A helical minibinder against a bacterial immunity protein

The binder covered a mixed surface on a bacterial protein annotated as containing an Immunity MXAN-0049 domain. Its first helix lay along a helical stretch of the target, while its second crossed several loops and reached a set of strands. All structures were computed, and the effect of each sequence change was deduced from the modelled interface, not measured.

Target sequence: MKFWKYTTDGDHFFTLVLADFERDKWILPRDLQPGPIPEPIPKITVQYETQPKDLSPSQRALLRKGKLPKADFPSLYGGQIVFSEKALNALLPLIQSDVQVIPLQCEEEQLFLIHLTKHVNGLDLEHSEVRWLVENKAVSRVWHHVFYEEKLKDINIFRVPIYFPWVYVSEAFKAAVEEHDLKGLLWKPLP

Starting binder, 63 residues: MSKKEIKKLIKKIESQIAKAYIEIKKSVRKMGPPNAFEVTEELFEEFVVEQGFILILLKELLK

Predicted structure:
């Protein structure tokens, strides 16, 4: 059973910020925790960073060439998962039982924050190579991943409960991204 | 440490997590690496692992 790290390509696509940081910043630490966010959820507004001073050198180079595109998985700070409408339609059948879909306000575009409601204790800490922050309680780094296949059957996207910002996705998730020609993710083997 | 003091520290850490990505991104952009986003992500992940664990411990103390 193989998983991939959900990794956005923020150096080759436009990236998002909160349009009103002070109003909406509460979502950032909350989204990293499990459990559904209670309704009603206030409107959360995002916008693209488009000014050269806000872009990386790689993004600026592409912008000067007229080749900096929007992603189907635009980055919004660290740890947040954002789908385009195209990505949501393609992937929701695989993930709907594991996520809460939160519409984001964005000018002339439909974007969705994908909040992971379940964290799955699917990492085999006995056979994985990990660096402990606190022995048997918190992992600071994973040098080699071994997963419990039985815990991850029918799971296509998840975090592990040790408040690790990494998001893991299944082969089926990756295949759907490729099949629908969705843009904005990088695929690197897990260590 | 009182429950009031623990709650105040929790709010402080949550605010630091909310701001962390932006502050790291600003610092990395000043250095100008071509892959500034990738560098920002790595540093943010290190920060969140450490601060997030402290947050979990503090929330356990409130029980």
């Amino acid at each position: 059973m193989k998983f991939w790290k959900y990794t956005t390509d923020g150096d080759h696509f436009f990236t998002l910020v909160l349009a009103d940081f002070e109003r909406d910043k509460w979502i950032l630490p909350r989204d990293l925790q499990p459990g559904p966010i209670p309704e009603p959820i206030p409107k959360i507004t995002v916008q693209y960073e488009t000014q050269p001073k806000d872009l990386s050198p790689s993004q600026r180079a592409l912008l000067r060439k007229g080749k900096l595109p929007k992603a189907d998985f635009p980055s919004l700070y660290g740890g947040q998962i954002v789908f385009s409408e195209k990505a949501l339609n393609a992937l929701l059948p695989l993930i709907q039982s594991d996520v809460q879909v939160i519409p984001l306000q964005c000018e002339e575009e439909q974007l969705f924050l994908i909040h992971l409601t379940k964290h799955v204790n699917g990492l085999d800490l006995e056979h994985s190579e990990v660096r402990w922050l606190v022995e048997n309680k918190a992992v600071s780094r994973v040098w080699h991943h071994v997963f419990y296949e039985e815990k991850l059957k029918d799971i296509n996207i998840f975090r592990v409960p040790i408040y690790f910002p990494w998001v893991y996705v299944s082969e089926a998730f990756k295949a759907a991204v490729e099949e629908h020609d969705l843009k904005g993710l990088l695929w690197k083997p897990l260590p | 440490m009182s429950k009031k003091e623990i709650k105040k520290l929790i709010k402080k850490i949550e605010s630091q997590i909310a701001k962390a990505y932006i502050e790291i991104k600003k610092s990395v952009r000043k250095m100008g690496p071509p892959n500034a986003f990738e560098v920002t992500e790595e540093l943010f992940e290190e920060f969140v692992v450490e601060q997030g664990f402290i947050l979990i411990l503090l929330k356990e103390l409130l029980k």

Every replacement was made in the binder, and each variant was built from and compared with the best design so far.

1. A36N+E38Y was predicted to destabilize the complex greatly. Both original residues, early in the second helix, had hydrogen-bonded through their backbones to target D11, and E38 had formed a salt bridge with target K188. Neither newcomer kept a steady contact, and the binder shifted. Losing this polar attachment may explain the result, and the starting design was retained.

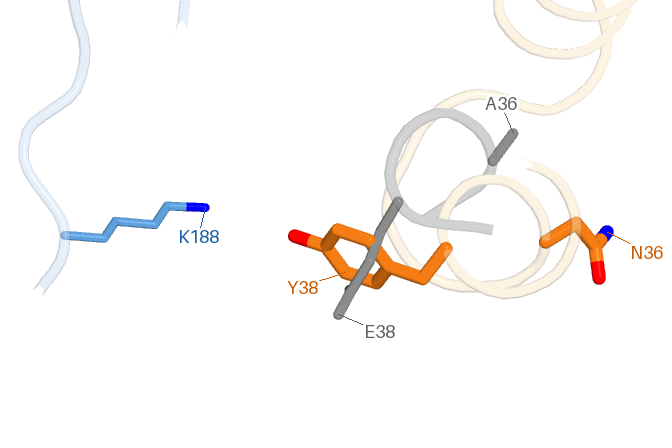
A36N+E38Y near target K188, with the old binder overlaid on the new pose, old side chains gray, new ones orange and target residues blue. The close-ups each come from a single predicted structure, whose polar contacts are dashed; some don't hold up in repeat predictions, and the text doesn't count them.

2. V48L+V49F left predicted stability about the same and was not kept. In the second helix, L48 added target L32 to its contact with P165, while F49 exchanged target S140 for Y163. Binder E45, however, no longer rested against target P165 and W166, so gains and losses in packing may have cancelled.

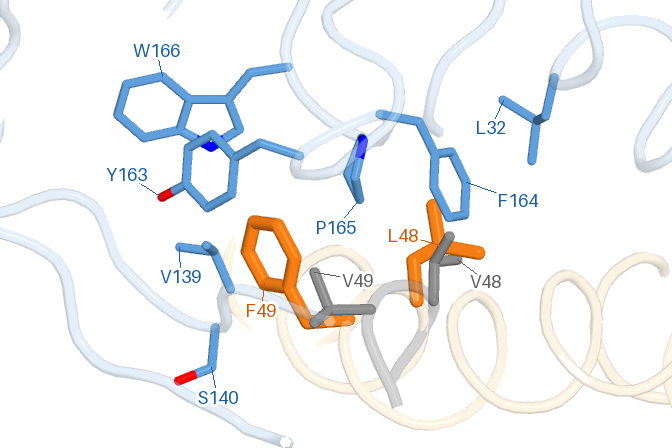
V48L+V49F among target L32, S140, Y163, P165 and W166.

3. P34F+E41W was predicted to destabilize the complex severely and was dropped. P34, in the loop between the helices, had made backbone hydrogen bonds with target S58, which phenylalanine only grazed. W41 in the second helix lay against target G78 and G79, where glutamate had made little contact, but binder F37 lost its hydrogen bond to target D11. The added bulk apparently did not repay the lost bonds.

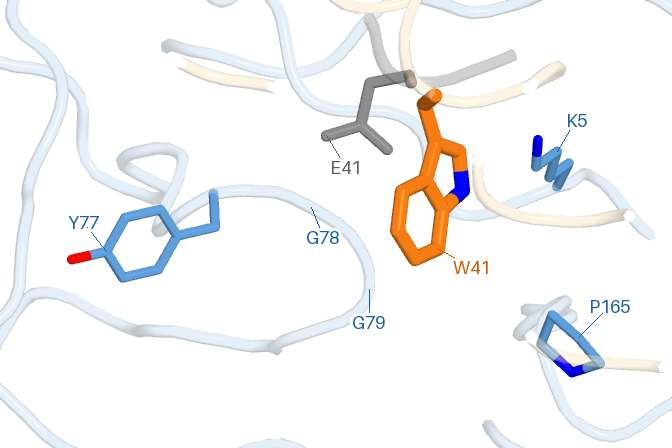
E41W beside target Y77, G78 and G79.

4. For A18E+E45A, the prediction was a large destabilization, and the starting design stood. E18 in the first helix gained a salt bridge with target K25 but lost alanine's contact with L28. In the second helix, A45 touched only target P165, giving up glutamate's salt bridge to K5 and hydrogen bond to W166. One new charge pair probably could not replace that network.

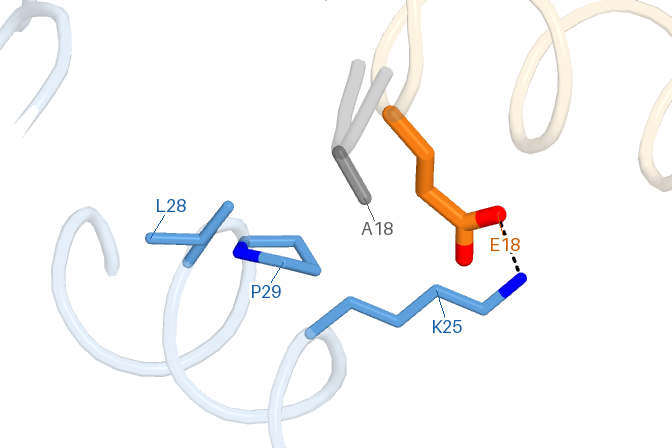
A18E beside target K25, L28 and P29.

5. E41Q+F44V was predicted to stabilize the complex and became the best design so far. Q41 settled against target G78 and hydrogen-bonded to its backbone, whereas V44, a turn further along the helix, lost phenylalanine's contact with that glycine. Unlike a carboxylate, an amide can donate a hydrogen bond to an exposed carbonyl. That is a plausible source of the gain, although neither replacement was tested alone.

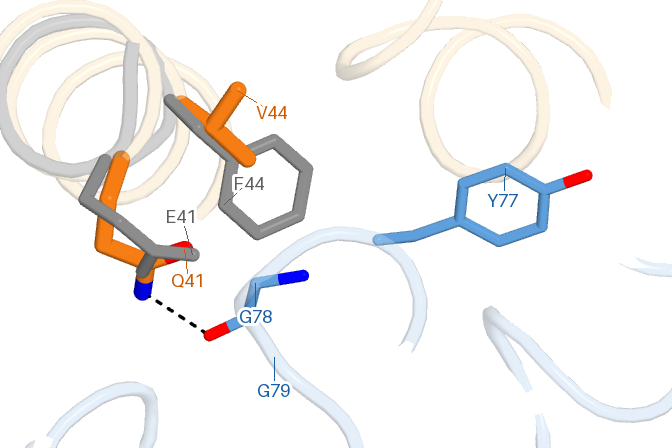
E41Q+F44V facing target Y77, G78 and G79.

6. V44Y+V49M was predicted to stabilize the complex further, and both were carried forward with Q41. Tyrosine reached target G78 and G79, where valine had no steady partner. M49 gave up target S140 but kept P165 and added A138, Y163 and F164. A flat ring suits a glycine surface and flexible methionine can follow an uneven hydrophobic one, so either may have helped.

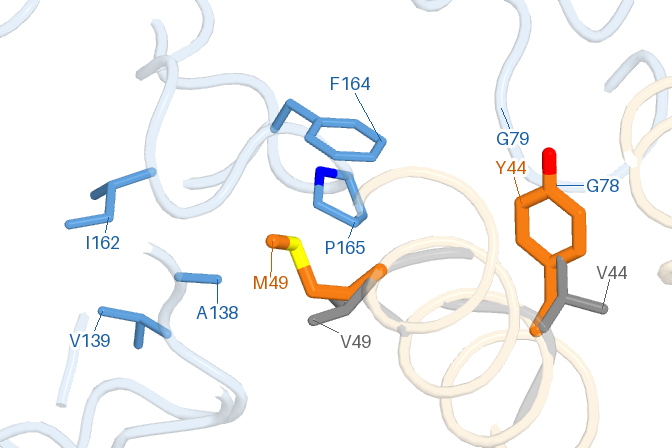
V44Y+V49M near target G78, G79, A138, F164 and P165.

7. With E14R+E50Y, the complex was predicted to be strongly destabilized, and variant 6 remained the best design so far. Position 14 in the first helix still touched target P29, and position 50 in the second still touched L133. Binder A18 lost target L28, but the contacts offer no clear explanation for so large a change.

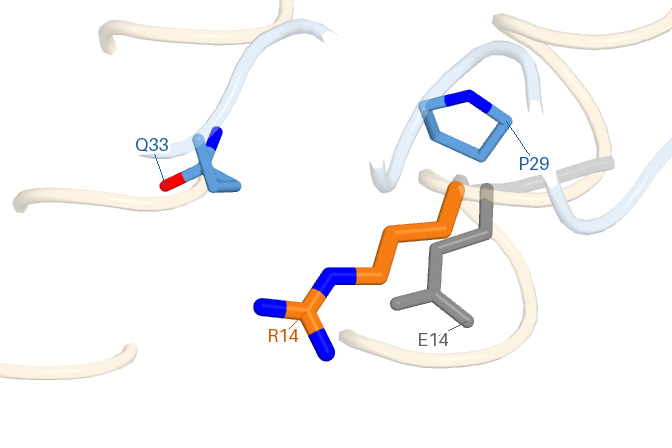
E14R near target P29 and Q33.

8. A18K+G32Y was predicted to destabilize the complex markedly and was set aside. K18 traded target L28 for P29 and stayed against K25, a like charge, while binder E14 lost P29. In the loop, Y32 only brushed the target, as glycine had. Crowding at position 18 or reduced loop flexibility could have been responsible.

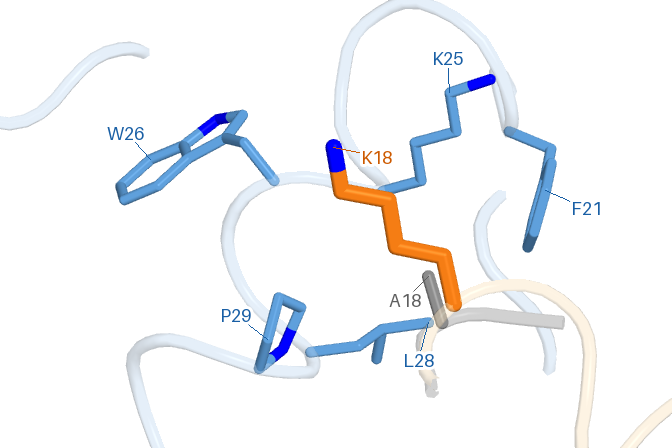
A18K beside target K25, L28 and P29.

9. A large destabilization was predicted for I22F+F53E, which was also discarded. F22 in the first helix kept isoleucine's partners, target F21 and Y77. Late in the second helix, E53 lost phenylalanine's contact with target K137 and lay against L133, V134 and A138. A carboxylate is probably ill suited to those nonpolar neighbours, though the larger residue at 22 may also have contributed.

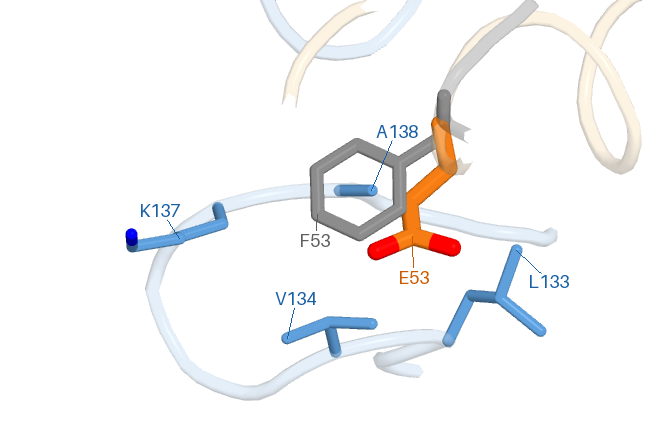
F53E among target L133, V134, K137 and A138.

10. P34W+Q41Y was predicted to destabilize the complex substantially and was not adopted. Proline at 34 now made only glancing contact, as did tryptophan. Y41 covered target G78 and G79 but lacked glutamine's hydrogen bond to the G78 backbone. As in variant 3, rings arrived at both positions together, so the cost could not be assigned to either.

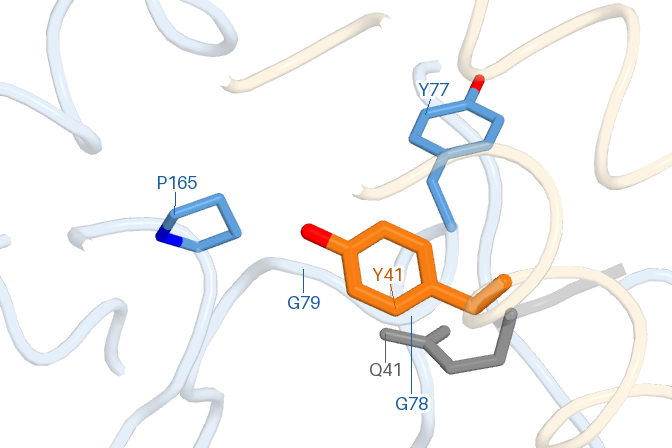
Q41Y beside target Y77, G78 and G79.

11. A18I+I22L was predicted to destabilize the complex, though less drastically, and variant 6 stayed in place. I18 gained target F21 and P29 but lost L28, and L22 lost target Y77. Binder K25 also parted from target E49 and the D54 backbone. Even nonpolar replacements, it seems, could alter how the first helix was seated.

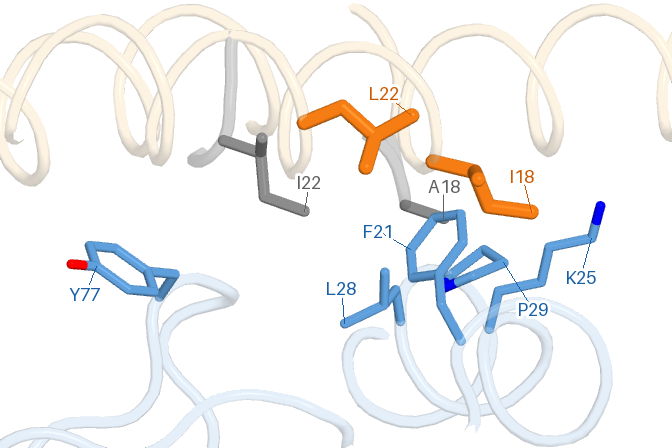
A18I+I22L against target F21, K25, L28, P29 and Y77.

12. A18R+G32K was predicted to destabilize the complex heavily and was rejected. R18 kept alanine's contacts with target K25 and L28 and added a hydrogen bond to the K25 backbone, while K32 found no steady partner. Binder I22 lost target Y77, and binder K25 lost its salt bridge. All four larger residues at 18 had now fared worse, suggesting limited room, although each came with another replacement.

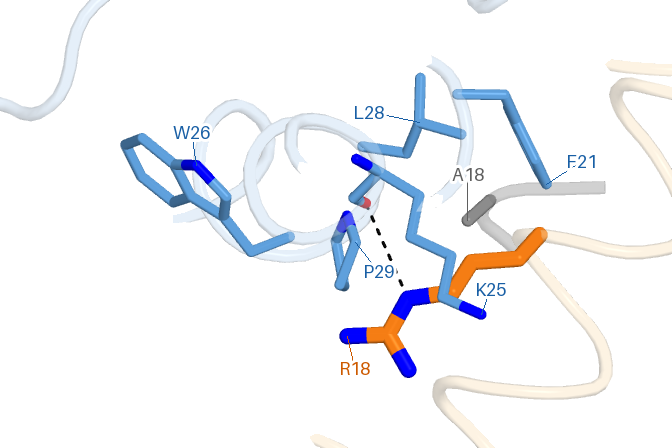
A18R beside target K25, L28 and P29.

13. K19A+F53Y made little difference to predicted stability and was not carried forward. Alanine in the first helix removed a like-charge encounter with target K25, but also most of the contact with F21, perhaps an even trade. Y53 kept phenylalanine's partners, target V134, K137 and A138, consistent with a site that accepts either ring.

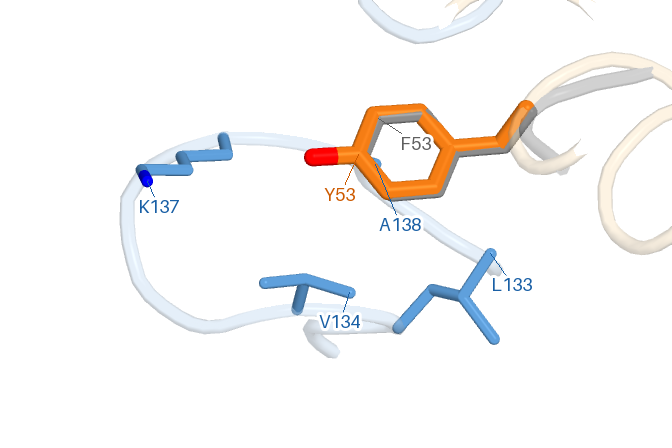
F53Y among target L133, V134, K137 and A138.

14. K19Y+P34E was predicted neither to stabilize nor to destabilize the complex appreciably, so variant 6 was retained. Y19 kept the contact with target F21 and hydrogen-bonded to target E22 and K25. The backbone of E34 bonded to target S58, while binder Y44 lost target G79. The new bonds may have done little more than replace bonds to water.

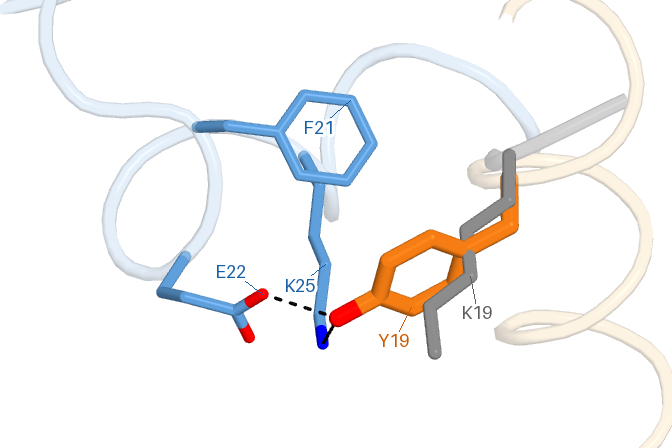
K19Y near target F21, E22 and K25.

15. Predicted stability was essentially unchanged by K25E+F53Y, which was not kept. Y53 again preserved the ring's contacts. In the first helix, E25 had no steady partner, forfeiting lysine's salt bridge to target E49 and hydrogen bond to the D54 backbone. Since F53Y had also appeared in a neutral variant, those links probably contributed little.

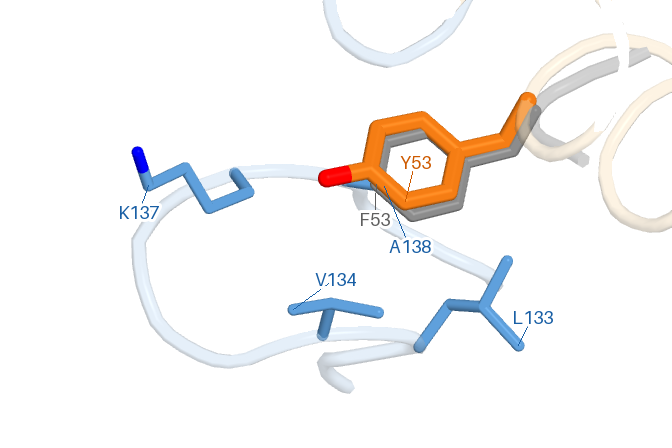
F53Y against target L133, V134, K137 and A138.

The best design overall was variant 6, which differed from the start by E41Q+F44Y+V49M. Its interface was modelled with confidence, and its complex was predicted to be far more stable.

Final binder: MSKKEIKKLIKKIESQIAKAYIEIKKSVRKMGPPNAFEVTQELYEEFVMEQGFILILLKELLK

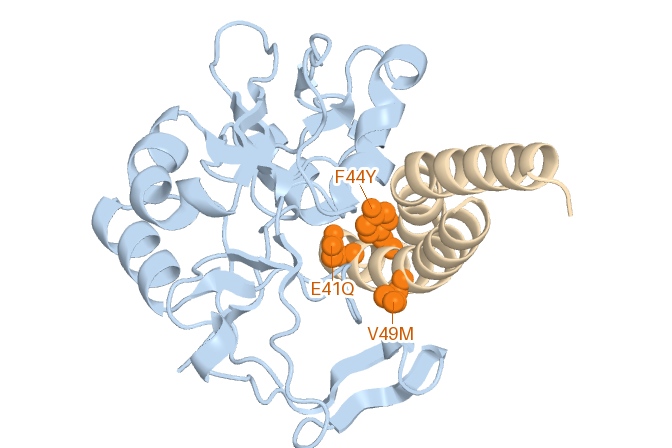
The final complex, with the target pale blue, the binder pale orange and side chains that differ from the start shown as orange spheres.

For this target, the predictions favored a second helix that matched several neighbouring patches. Glutamine at 41 bonded to the target's G78 backbone, tyrosine at 44 covered G78 and G79, methionine at 49 met A138 and Y163 to P165, and phenylalanine or tyrosine at 53 lay against V134. The favored designs also kept glutamates at 38 and 45, paired with target K188 and K5. On the first helix they kept a small A18 against target L28 and I22 between target F21 and Y77, while binder positions 19 and 25 were more forgiving.

With the caution that all replacements came in pairs, the predictions argued against enlarging position 18, placing a carboxylate at 53, removing the glutamates at 38 or 45, combining E14R with E50Y, or putting bulky rings into the loop and at 41.